Student: The target is the PABC domain of the cytoplasmic and nuclear polyadenylate-binding protein from Neosartorya fischeri. Its helical site mixes methionines and tyrosines with charges of both signs, so an antibody Fv has to cover greasy surface while accommodating groups that prefer water.

The target sequence is: TGGLTAQTLNAVPPPQQKQMLGEALYPKIQAQQPELAGKITGMLLEMDNTELLGLLEDEEALRAKVDEALSVYDEYMK

The starting Fv is: VH: QVQLVQSGAEVKKPGASVKVSCKAFGYTFTIDFIHWVRQAPGQGLEWVGWILPEDGKTNYAQKFQGRVTMTRDTSISTAYMELSRLRSDDTAVYYCARGALLRRAFDIWGQGTMVTVSS VL: DIQMTQSPSSVSASVGDRVTIACRASESVGDVLNWYQQRPGKAPQLLIYAASRLQSGVPSRFSGSGSGTDFTLTINSLQPEDFATYYCQQFYRGRATFGGGTKLEIK

The predicted pose of the binder on its target:
């Protein structure tokens, strides 16, 4: 599967676009944060689809963004 | 499509309590915070606190600590704010707002609920 | 809690003008500073988040800048629909406070 592209996302309505991006992101996020994968995925889906597609293709950028989201979440919960 | 719909206006006497509801439509209620913000007539915005619907955790502004209770019922996607021991200076429009977790901003607001406290 | 001071409290301007509104925090809030627009009788609407990021659907004539304690909202080429009250808001470390508001009136 080459993975998600702008073409495949544009083939569905916007709500389904976020669902597709979330499904693609979740296993990658889970590898880094097993306990909070769902919450972190939901947080990242706030970002624009173009940015999210970029994260799917750049493991280092994704790891950094997951760390950022976790830090934000921890700050709220303390 | 995404919206927050609040309960109707309330008139209360000093010393009473009021409970305002905020029902979410068009998104997954449990992910984001629900904030409450009030605005006295002709005045600015004042943050009351938040609740995270997922687990019910709350954080209240110091001014309201001990008088406000925020709850939710996830089965009907509804958040509540109860303010007790009402005084005349609690007269205000009370808004609920969705707090986007990553953006840390209030991106969707309810229409507001007028609460009037008078003798 | 962090105090937010907003200035001016009101400003009178004409369509086409450029307006700048200032917001100052009593201690650093990093870039966790938001701007809202409130039209009479309506709920506030988000304009800018993270000090300078434009919310989806907000015209590009709105911009924000600053970090730490000093922030500005700039509206270039005012339009009739921009006459409203503007609020800054910090949400650093999970507790929000708002500035006192700036009412933008037609001259």
């Amino acid at each position: 599967t080459g993975g998600l592209t702008a073409q495949t996302l544009n083939a569905v309505p916007p709500p389904q676009q976020k669902q597709m991006l979330g499904e693609a992101l979740y296993p990658k996020i889970q590898a880094q944060q097993p306990e909070l994968a769902g919450k972190i995925t939901g947080m990242l889906l706030e970002m624009d689809n173009t940015e999210l597609l970029g994260l799917l293709e750049d493991e280092e950028a994704l790891r950094a963004k997951v760390d950022e989201a976790l830090s934000v979440y921890d700050e709220y919960m303390k | 499509q995404v919206q927050l719909v609040q309960s109707g206006a309330e008139v209360k006497k000093p010393g009473a309590s009021v409970k305002v509801s905020c029902k979410a439509f068009g998104y997954t209620f449990t992910i984001d915070f629900i904030h409450w913000v009030r605005q006295a007539p002709g005045q600015g915005l004042e943050w009351v606190g938040w609740i995270l619907p997922e687990d019910g955790k709350t954080n209240y502004a110091q001014k309201f600590q001990g008088r406000v209770t925020m709850t939710r019922d996830t089965s009907i996607s509804t958040a509540y704010m109860e303010l007790s021991r009402l005084r005349s200076d609690d007269t205000a429009v009370y808004y609920c707002a969705r707090g986007a977790l990553l953006r840390r901003a209030f991106d969707i607001w309810g229409q507001g609920t007028m609460v009037t406290v008078s003798s | 809690d962090i105090q937010m001071t907003q200035s001016p409290s009101s400003v009178s301007a004409s369509v086409g003008d450029r307006v700048t509104i200032a917001c100052r925090a009593s201690e650093s809030v990093g870039d966790v500073l938001n701007w809202y627009q409130q039209r009479p009788g309506k709920a506030p609407q988000l304009l800018i988040y993270a000090a300078s990021r434009l919310q989806s659907g907000v015209p590009s004539r709105f911009s924000g800048s600053g970090s730490g304690t000093d922030f500005t909202l700039t509206i270039n080429s005012l339009q009739p629909e921009d006459f409203a009250t503007y609020y800054c808001q910090q949400f650093y470390r999970g507790r929000a406070t708002f500035g006192g508001g700036t009412k933008l009136e037609i001259k």

How do they meet?

Tutor: All structures and outcomes here are computed, not measured, with each effect coming from a comparison of modelled interfaces. Binder residues carry HC or LC for heavy or light chain, unlabelled residues are the target's, and numbering is sequential along each chain.

The third HC loop lies against the target's Met43, Glu46 and Tyr76. The other HC loops reach Lys39, Tyr76 and Met77, while the third LC loop meets Glu75 and Tyr76. Each trial is compared with the parent sequence, the best design so far.

Student: What does LC arginine 93 to histidine do?

Tutor: Predicted binding is about the same, so the parent sequence stays. The arginine rests against Glu75, whereas histidine hydrogen-bonds to it, apparently an even exchange.

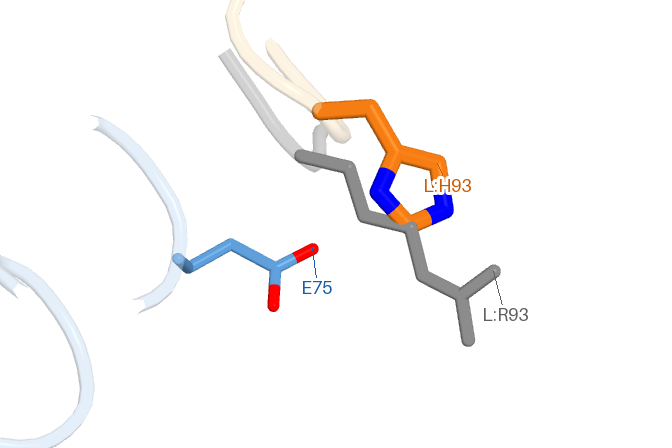
LC arginine 93 to histidine beside target Glu75, with the old side chain gray, the new one orange and the target's residues blue. Here and below, any dashes link polar atoms that lie close in one sampled model; the text counts only contacts that most of the models share.

Student: And HC leucine 101 to asparagine with HC arginine 104 to lysine?

Tutor: The pair is predicted to be tolerated, with no gain, and is not kept. Asparagine gives up leucine's packing against Met43 and Tyr76, and HC Arg103 loses its bonds to Glu46. Lysine leaves Tyr76 but forms a salt bridge with Glu75, while HC His35 picks up Tyr76. The gains may offset the losses.

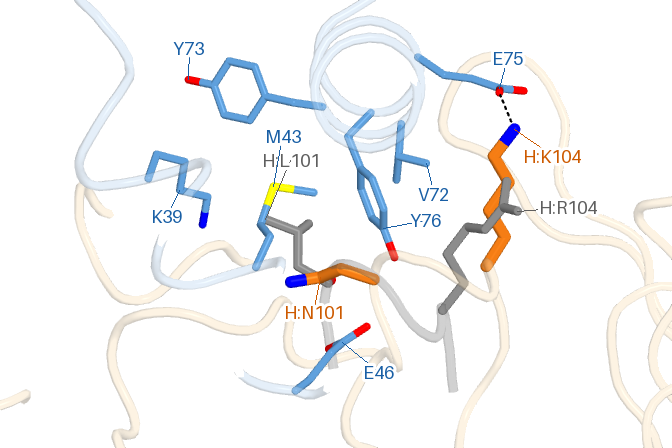
HC leucine 101 to asparagine and arginine 104 to lysine, near target Met43, Glu75 and Tyr76.

Student: What about HC glutamate 54 to aspartate, HC arginine 103 to lysine and LC arginine 93 to serine?

Tutor: The predicted effect is neutral, leaving the parent sequence in place. The shorter acid loses its salt bridge to Lys39, lysine keeps only the backbone hydrogen bond to Glu46, and serine just grazes Glu75. New contacts with Lys39 from HC Thr30 and HC Ile31 may compensate.

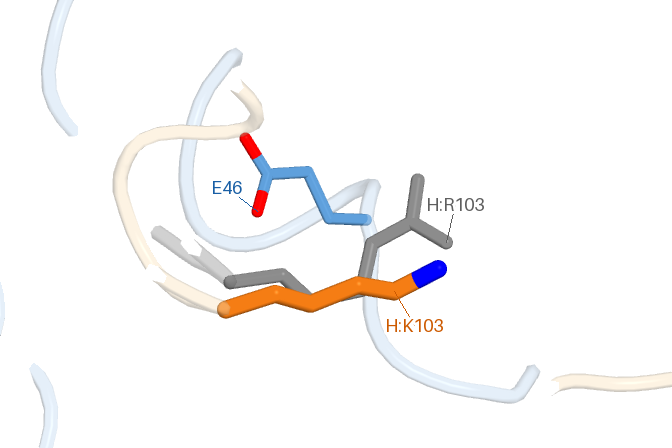
HC arginine 103 to lysine, beside target Glu46.

Student: How do HC phenylalanine 33 to valine, HC tryptophan 50 to glycine and HC glutamate 54 to tyrosine fare together?

Tutor: Predicted binding is far weaker, and they are dropped. In the parent sequence, the phenylalanine leans on Tyr76, the tryptophan brushes it, and the glutamate pairs with Lys39. The variant cannot be placed reliably on the target. Losing aromatic bulk and a charge pair is a plausible cause, but no single mutation can be blamed.

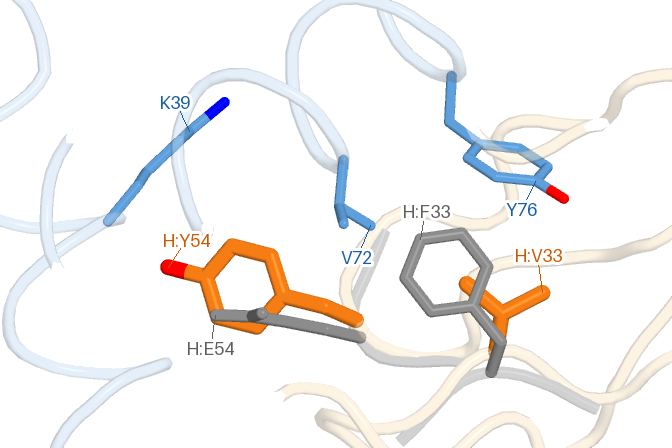
HC phenylalanine 33 to valine and glutamate 54 to tyrosine near target Lys39, Val72 and Tyr76, with the old binder laid onto the new pose.

Student: What follows from HC leucine 102 to glycine, HC arginine 103 to lysine and LC glycine 94 to alanine?

Tutor: This variant is predicted to bind far worse and is discarded. Its contacts are too uncertain to describe. The original leucine nestles among Met43, Leu44, Met47 and Ala69, so glycine might leave that hydrophobic patch bare and loosen the loop, though the trial does not isolate it.

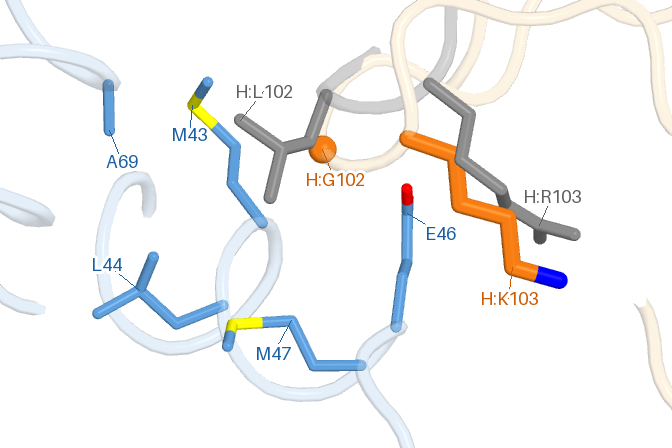
HC leucine 102 to glycine and arginine 103 to lysine, near target Met43, Glu46 and Met47.

Student: And HC leucine 101 to tyrosine, HC arginine 103 to histidine and LC arginine 93 to lysine?

Tutor: The predicted effect is negative, so none is kept. The old residues touch Met43, Glu46, Glu75 and Tyr76, but the new arrangement is uncertain. Tyrosine might crowd the leucine's space, and the mostly uncharged histidine may suit Glu46 poorly.

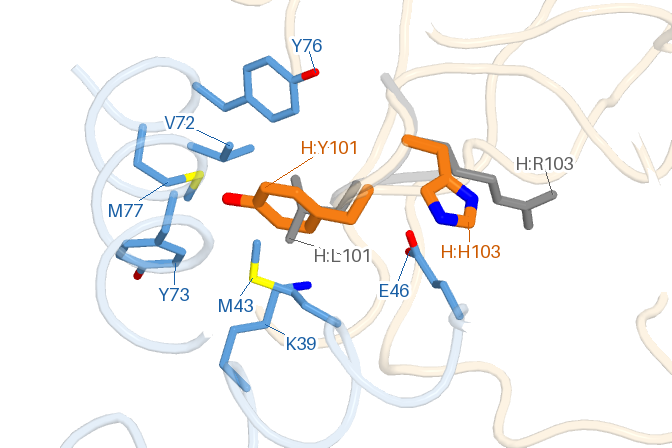
HC leucine 101 to tyrosine and arginine 103 to histidine, near target Met43, Glu46 and Tyr76.

Student: What happens with HC arginine 104 to isoleucine and LC glycine 94 to alanine?

Tutor: The pair is predicted to be damaging and is set aside. Isoleucine touches Val72 and Tyr76 just as arginine does, and alanine adds packing against Tyr76. However, HC Phe33 and HC Leu101 stop packing against that tyrosine, and HC Leu102 leaves Met43. The cost may lie in these disturbed neighbours.

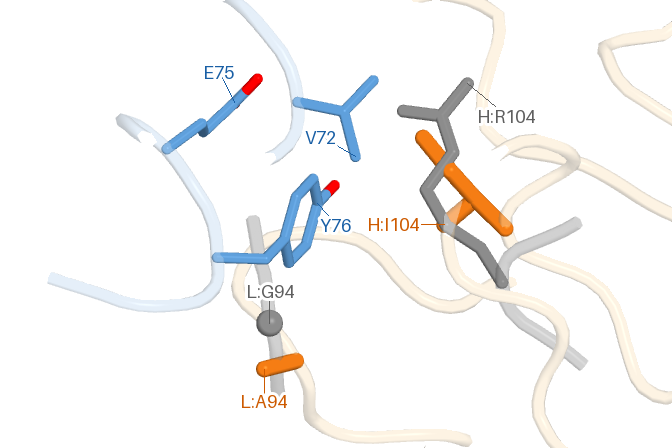
HC arginine 104 to isoleucine and LC glycine 94 to alanine, near target Val72, Glu75 and Tyr76.

Student: What about HC leucine 52 to aspartate?

Tutor: Predicted binding is far stronger, and this becomes the parent sequence. This position in the second HC loop trades a hydrophobic contact with Met77 for a salt bridge with Lys39, and the backbone of HC Thr30 also hydrogen-bonds to that lysine. A short acid here seems well placed to complement its positive charge.

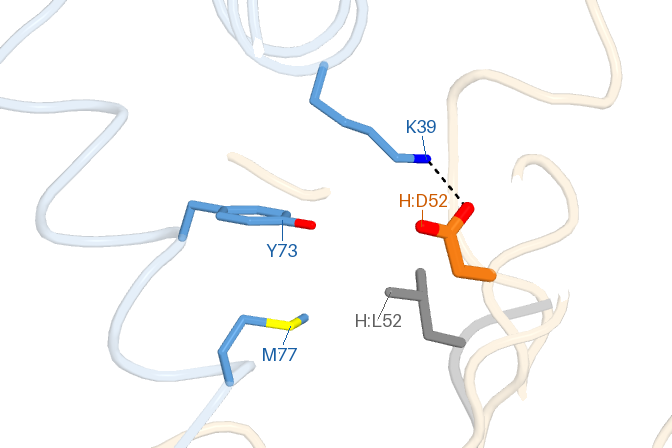
HC leucine 52 to aspartate, near target Lys39, Tyr73 and Met77.

Student: With HC Asp52 in place, what do HC aspartate 32 to tyrosine and HC leucine 102 to glycine do?

Tutor: Their predicted effect is strongly negative, and both are dropped. Tyrosine removes a negative charge near Glu46 but only skims Gly42. Glycine keeps the backbone hydrogen bond to Glu46 while losing leucine's packing against Met43, Glu46 and Ala69. Both variants with HC Gly102 fare badly, which suggests that the missing side chain matters.

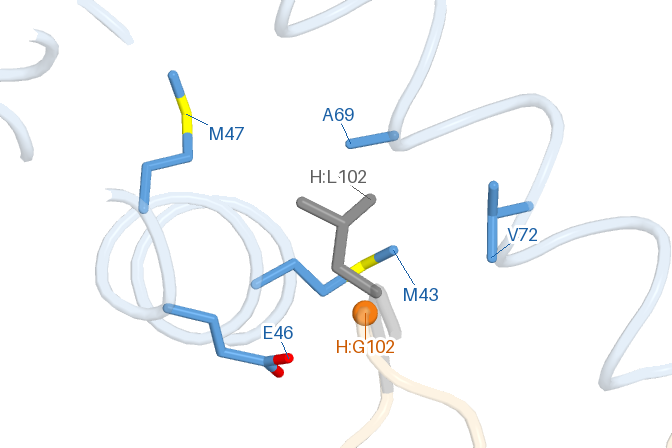
HC leucine 102 to glycine, near target Met43, Glu46 and Ala69.

Student: And HC leucine 101 to alanine, HC leucine 102 to phenylalanine and HC arginine 104 to leucine?

Tutor: The variant is predicted to bind worse and is not kept. Phenylalanine reaches out to Lys65 and Glu68, and the new leucine adds Glu75. Yet alanine retains only Met43, losing Tyr76 and the backbone bond to Glu46, and HC Arg103 also loses its bonds to Glu46. Broader packing apparently cannot make up for that.

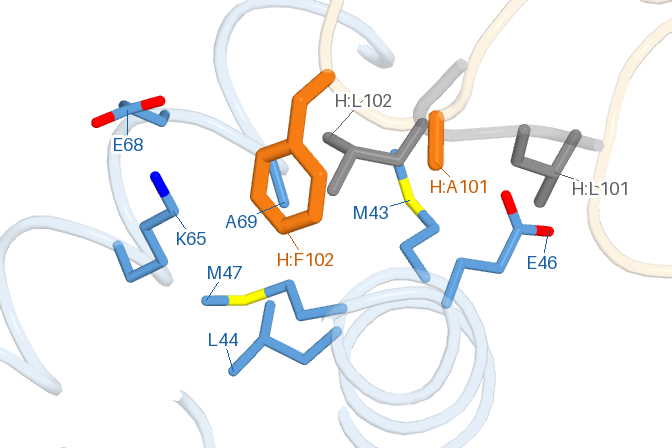
HC leucine 102 to phenylalanine and leucine 101 to alanine, near target Met43, Glu46, Lys65 and Glu68.

Student: What does LC glycine 94 to alanine do alone?

Tutor: Predicted binding is essentially unchanged, and so the parent sequence stands. The added methyl turns a glancing contact with Tyr76 into packing, but HC Arg104 loses its own contact there, perhaps cancelling the benefit.

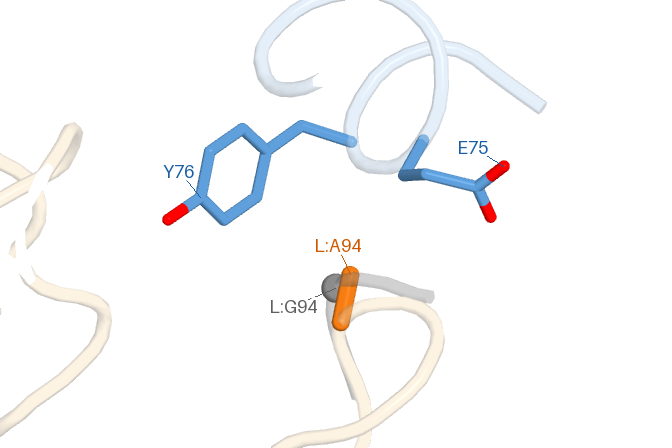
LC glycine 94 to alanine, beside target Glu75 and Tyr76.

Student: And HC arginine 103 to leucine?

Tutor: It is predicted to be severely damaging, so arginine stays. The backbone hydrogen bond to Glu46 survives, but the salt bridge goes, as does the packing of HC Leu102 against Glu46. Since an earlier lysine variant is tolerated without that bridge, positive charge near this acid may matter more than exact pairing.

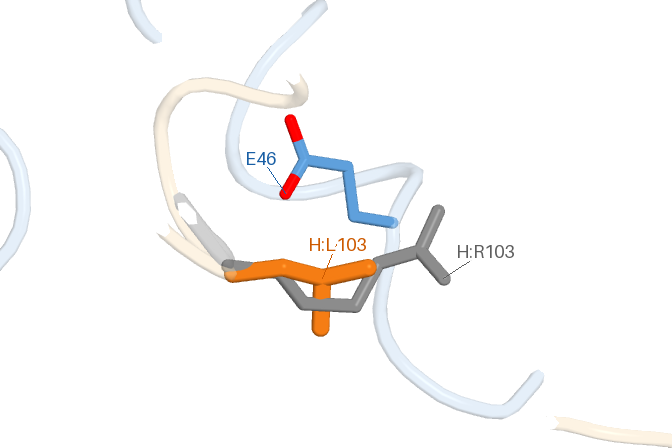
HC arginine 103 to leucine, beside target Glu46.

Student: How does HC isoleucine 31 to phenylalanine fare?

Tutor: It is predicted to bind about equally well and is not carried forward. Isoleucine, in the first HC loop, touches Gly42 and bonds to Lys39 through its backbone. The ring instead spreads over Tyr26, Gly38, Thr41, Gly42 and Leu45. Meanwhile, HC Leu101 loses its hydrogen bond to Tyr76 and HC Leu102 leaves Ala69, possibly offsetting the extra coverage.

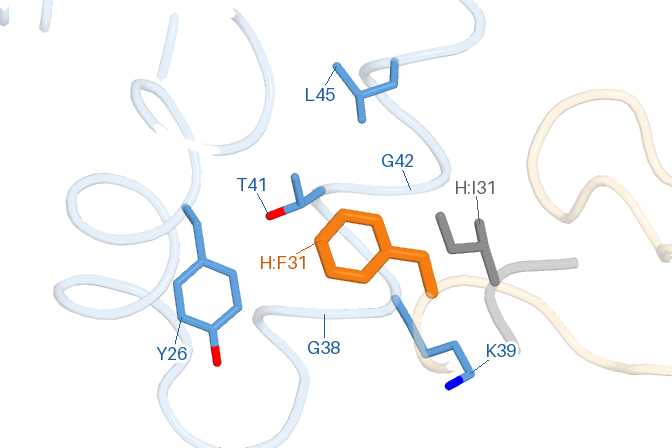
HC isoleucine 31 to phenylalanine, near target Tyr26, Gly38, Gly42 and Leu45.

Student: What about HC isoleucine 31 to tryptophan with HC glycine 99 to asparagine?

Tutor: The pair is predicted to be advantageous, and both enter the parent sequence. Tryptophan covers the same patch as phenylalanine, where the target's glycines probably leave room for a flat ring. Asparagine packs against Tyr76 and hydrogen-bonds to it, from a position that previously has no steady contact. Either mutation or both could explain the gain, which comes despite HC Arg103 losing its salt bridge.

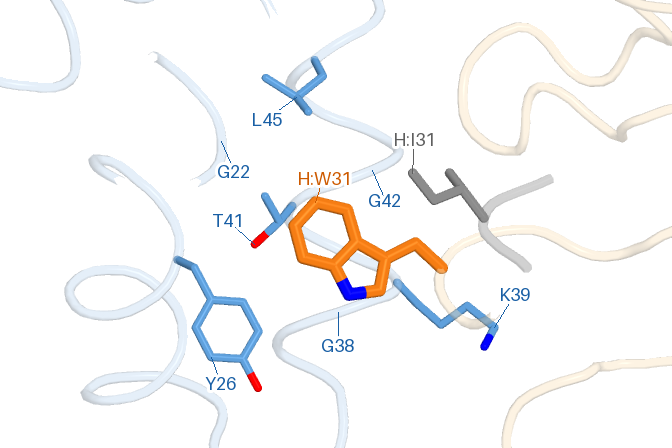
HC isoleucine 31 to tryptophan, near target Tyr26, Gly38, Gly42 and Leu45.

Student: What comes of HC aspartate 32 to tyrosine, LC phenylalanine 91 to leucine and LC glycine 94 to alanine?

Tutor: The variant is predicted to bind better and becomes the parent sequence. Tyrosine replaces an acid close to Glu46, lies against Gly42 and hydrogen-bonds to its backbone. Leucine preserves the contact with Tyr76, and alanine adds to it. HC Arg103 regains its salt bridge, while HC Glu54 loses its own. Relief of charge repulsion is a reasonable inference, but the credit belongs to the set.

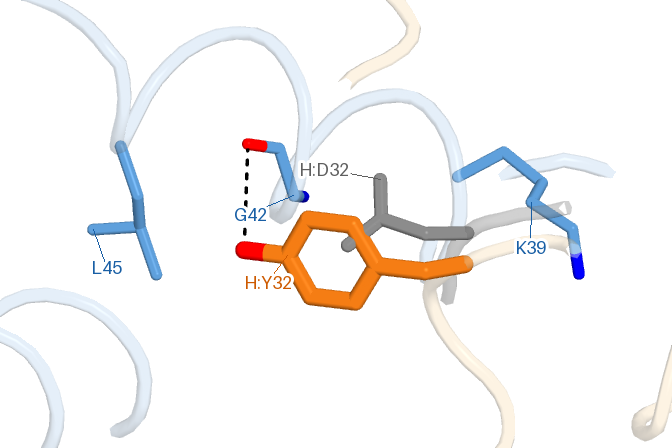
HC aspartate 32 to tyrosine, near target Lys39, Gly42 and Leu45.

Student: And HC leucine 101 to phenylalanine, HC leucine 102 to valine and LC arginine 93 to tyrosine?

Tutor: Predicted binding is weaker, so these are dropped. Both HC replacements keep their partners, and phenylalanine adds Tyr73, but tyrosine loses arginine's bonds to Glu75. In the first HC loop, packing and a hydrogen bond at Gly42 disappear, and HC Phe33 leaves Tyr73. The reshaped side chains may be displacing that loop.

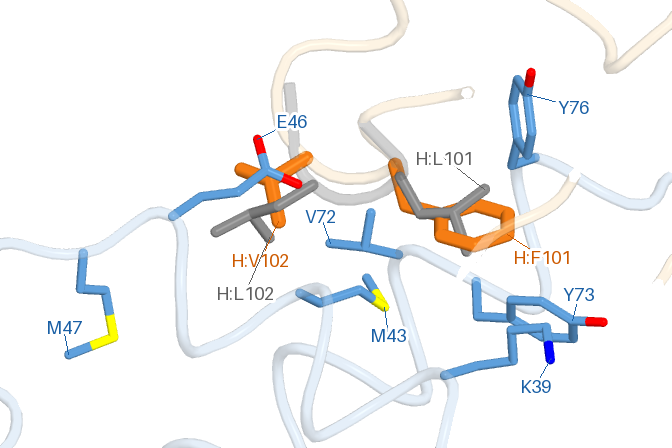
HC leucine 101 to phenylalanine and leucine 102 to valine, near target Met43, Glu46, Tyr73 and Tyr76.

Student: What about HC arginine 103 to lysine with LC arginine 93 to tyrosine?

Tutor: The predicted effect is neutral, and the parent sequence stays. Lysine holds Glu46 only through a backbone hydrogen bond, and tyrosine gives up Glu75. However, lysine preserves the charge, and HC Arg104 takes over the salt bridge with Glu75, which may cushion the losses.

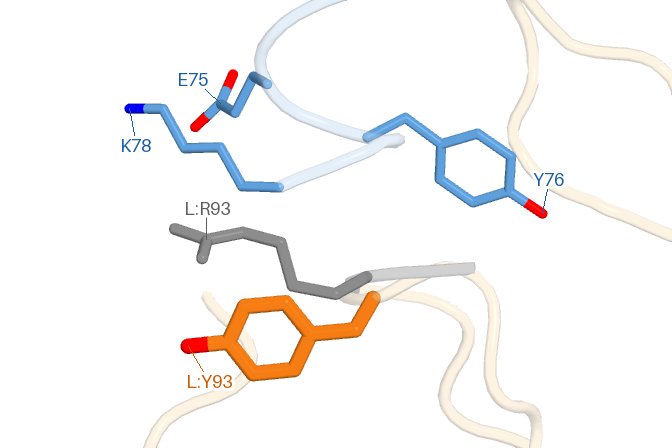
LC arginine 93 to tyrosine, near target Glu75, Tyr76 and Lys78.

Student: Which design ranks best overall?

Tutor: The current parent sequence, which is predicted to bind far better than the start and has a confidently modelled interface. It carries HC Trp31, HC Tyr32, HC Asp52, HC Asn99, LC Leu91 and LC Ala94.

Its sequence is: VH: QVQLVQSGAEVKKPGASVKVSCKAFGYTFTWYFIHWVRQAPGQGLEWVGWIDPEDGKTNYAQKFQGRVTMTRDTSISTAYMELSRLRSDDTAVYYCARNALLRRAFDIWGQGTMVTVSS VL: DIQMTQSPSSVSASVGDRVTIACRASESVGDVLNWYQQRPGKAPQLLIYAASRLQSGVPSRFSGSGSGTDFTLTINSLQPEDFATYYCQQLYRARATFGGGTKLEIK

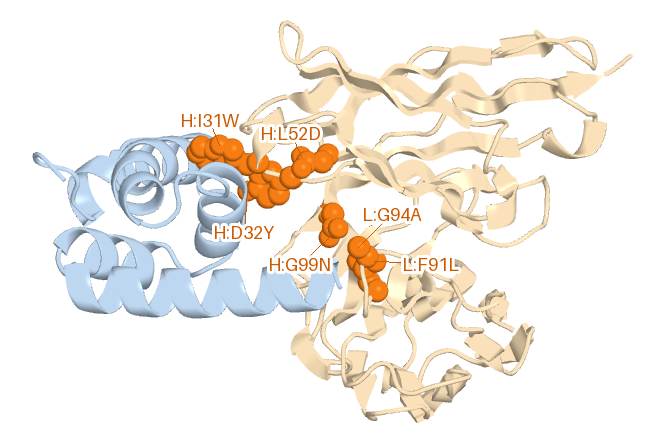
The whole final complex, with the target pale blue, the binder pale orange and side chains that differ from the start as orange spheres.

Student: So what does this target want from a binder?

Tutor: The predictions favor complementary charges around a hydrophobic centre. The clearest evidence, from single mutations, supports an acid at HC 52 facing Lys39 and a positive side chain at HC 103 near Glu46. They also favor leucines at HC 101 and HC 102, covering Met43 while their backbones bond to Glu46.

Evidence from combined mutations favors tryptophan at HC 31 and tyrosine at HC 32 around Gly42, with a hydrogen-bonding asparagine at HC 99 and nonpolar residues at LC 91 and LC 94 around Tyr76. LC 93 accepts varied side chains.

The predictions argue against glycine at HC 102, a hydrophobic replacement at HC 103, and stripping the rings from HC 33 and HC 50 along with the acid at HC 54. Added packing seems of little use when it costs neighbouring residues too much of their own hold.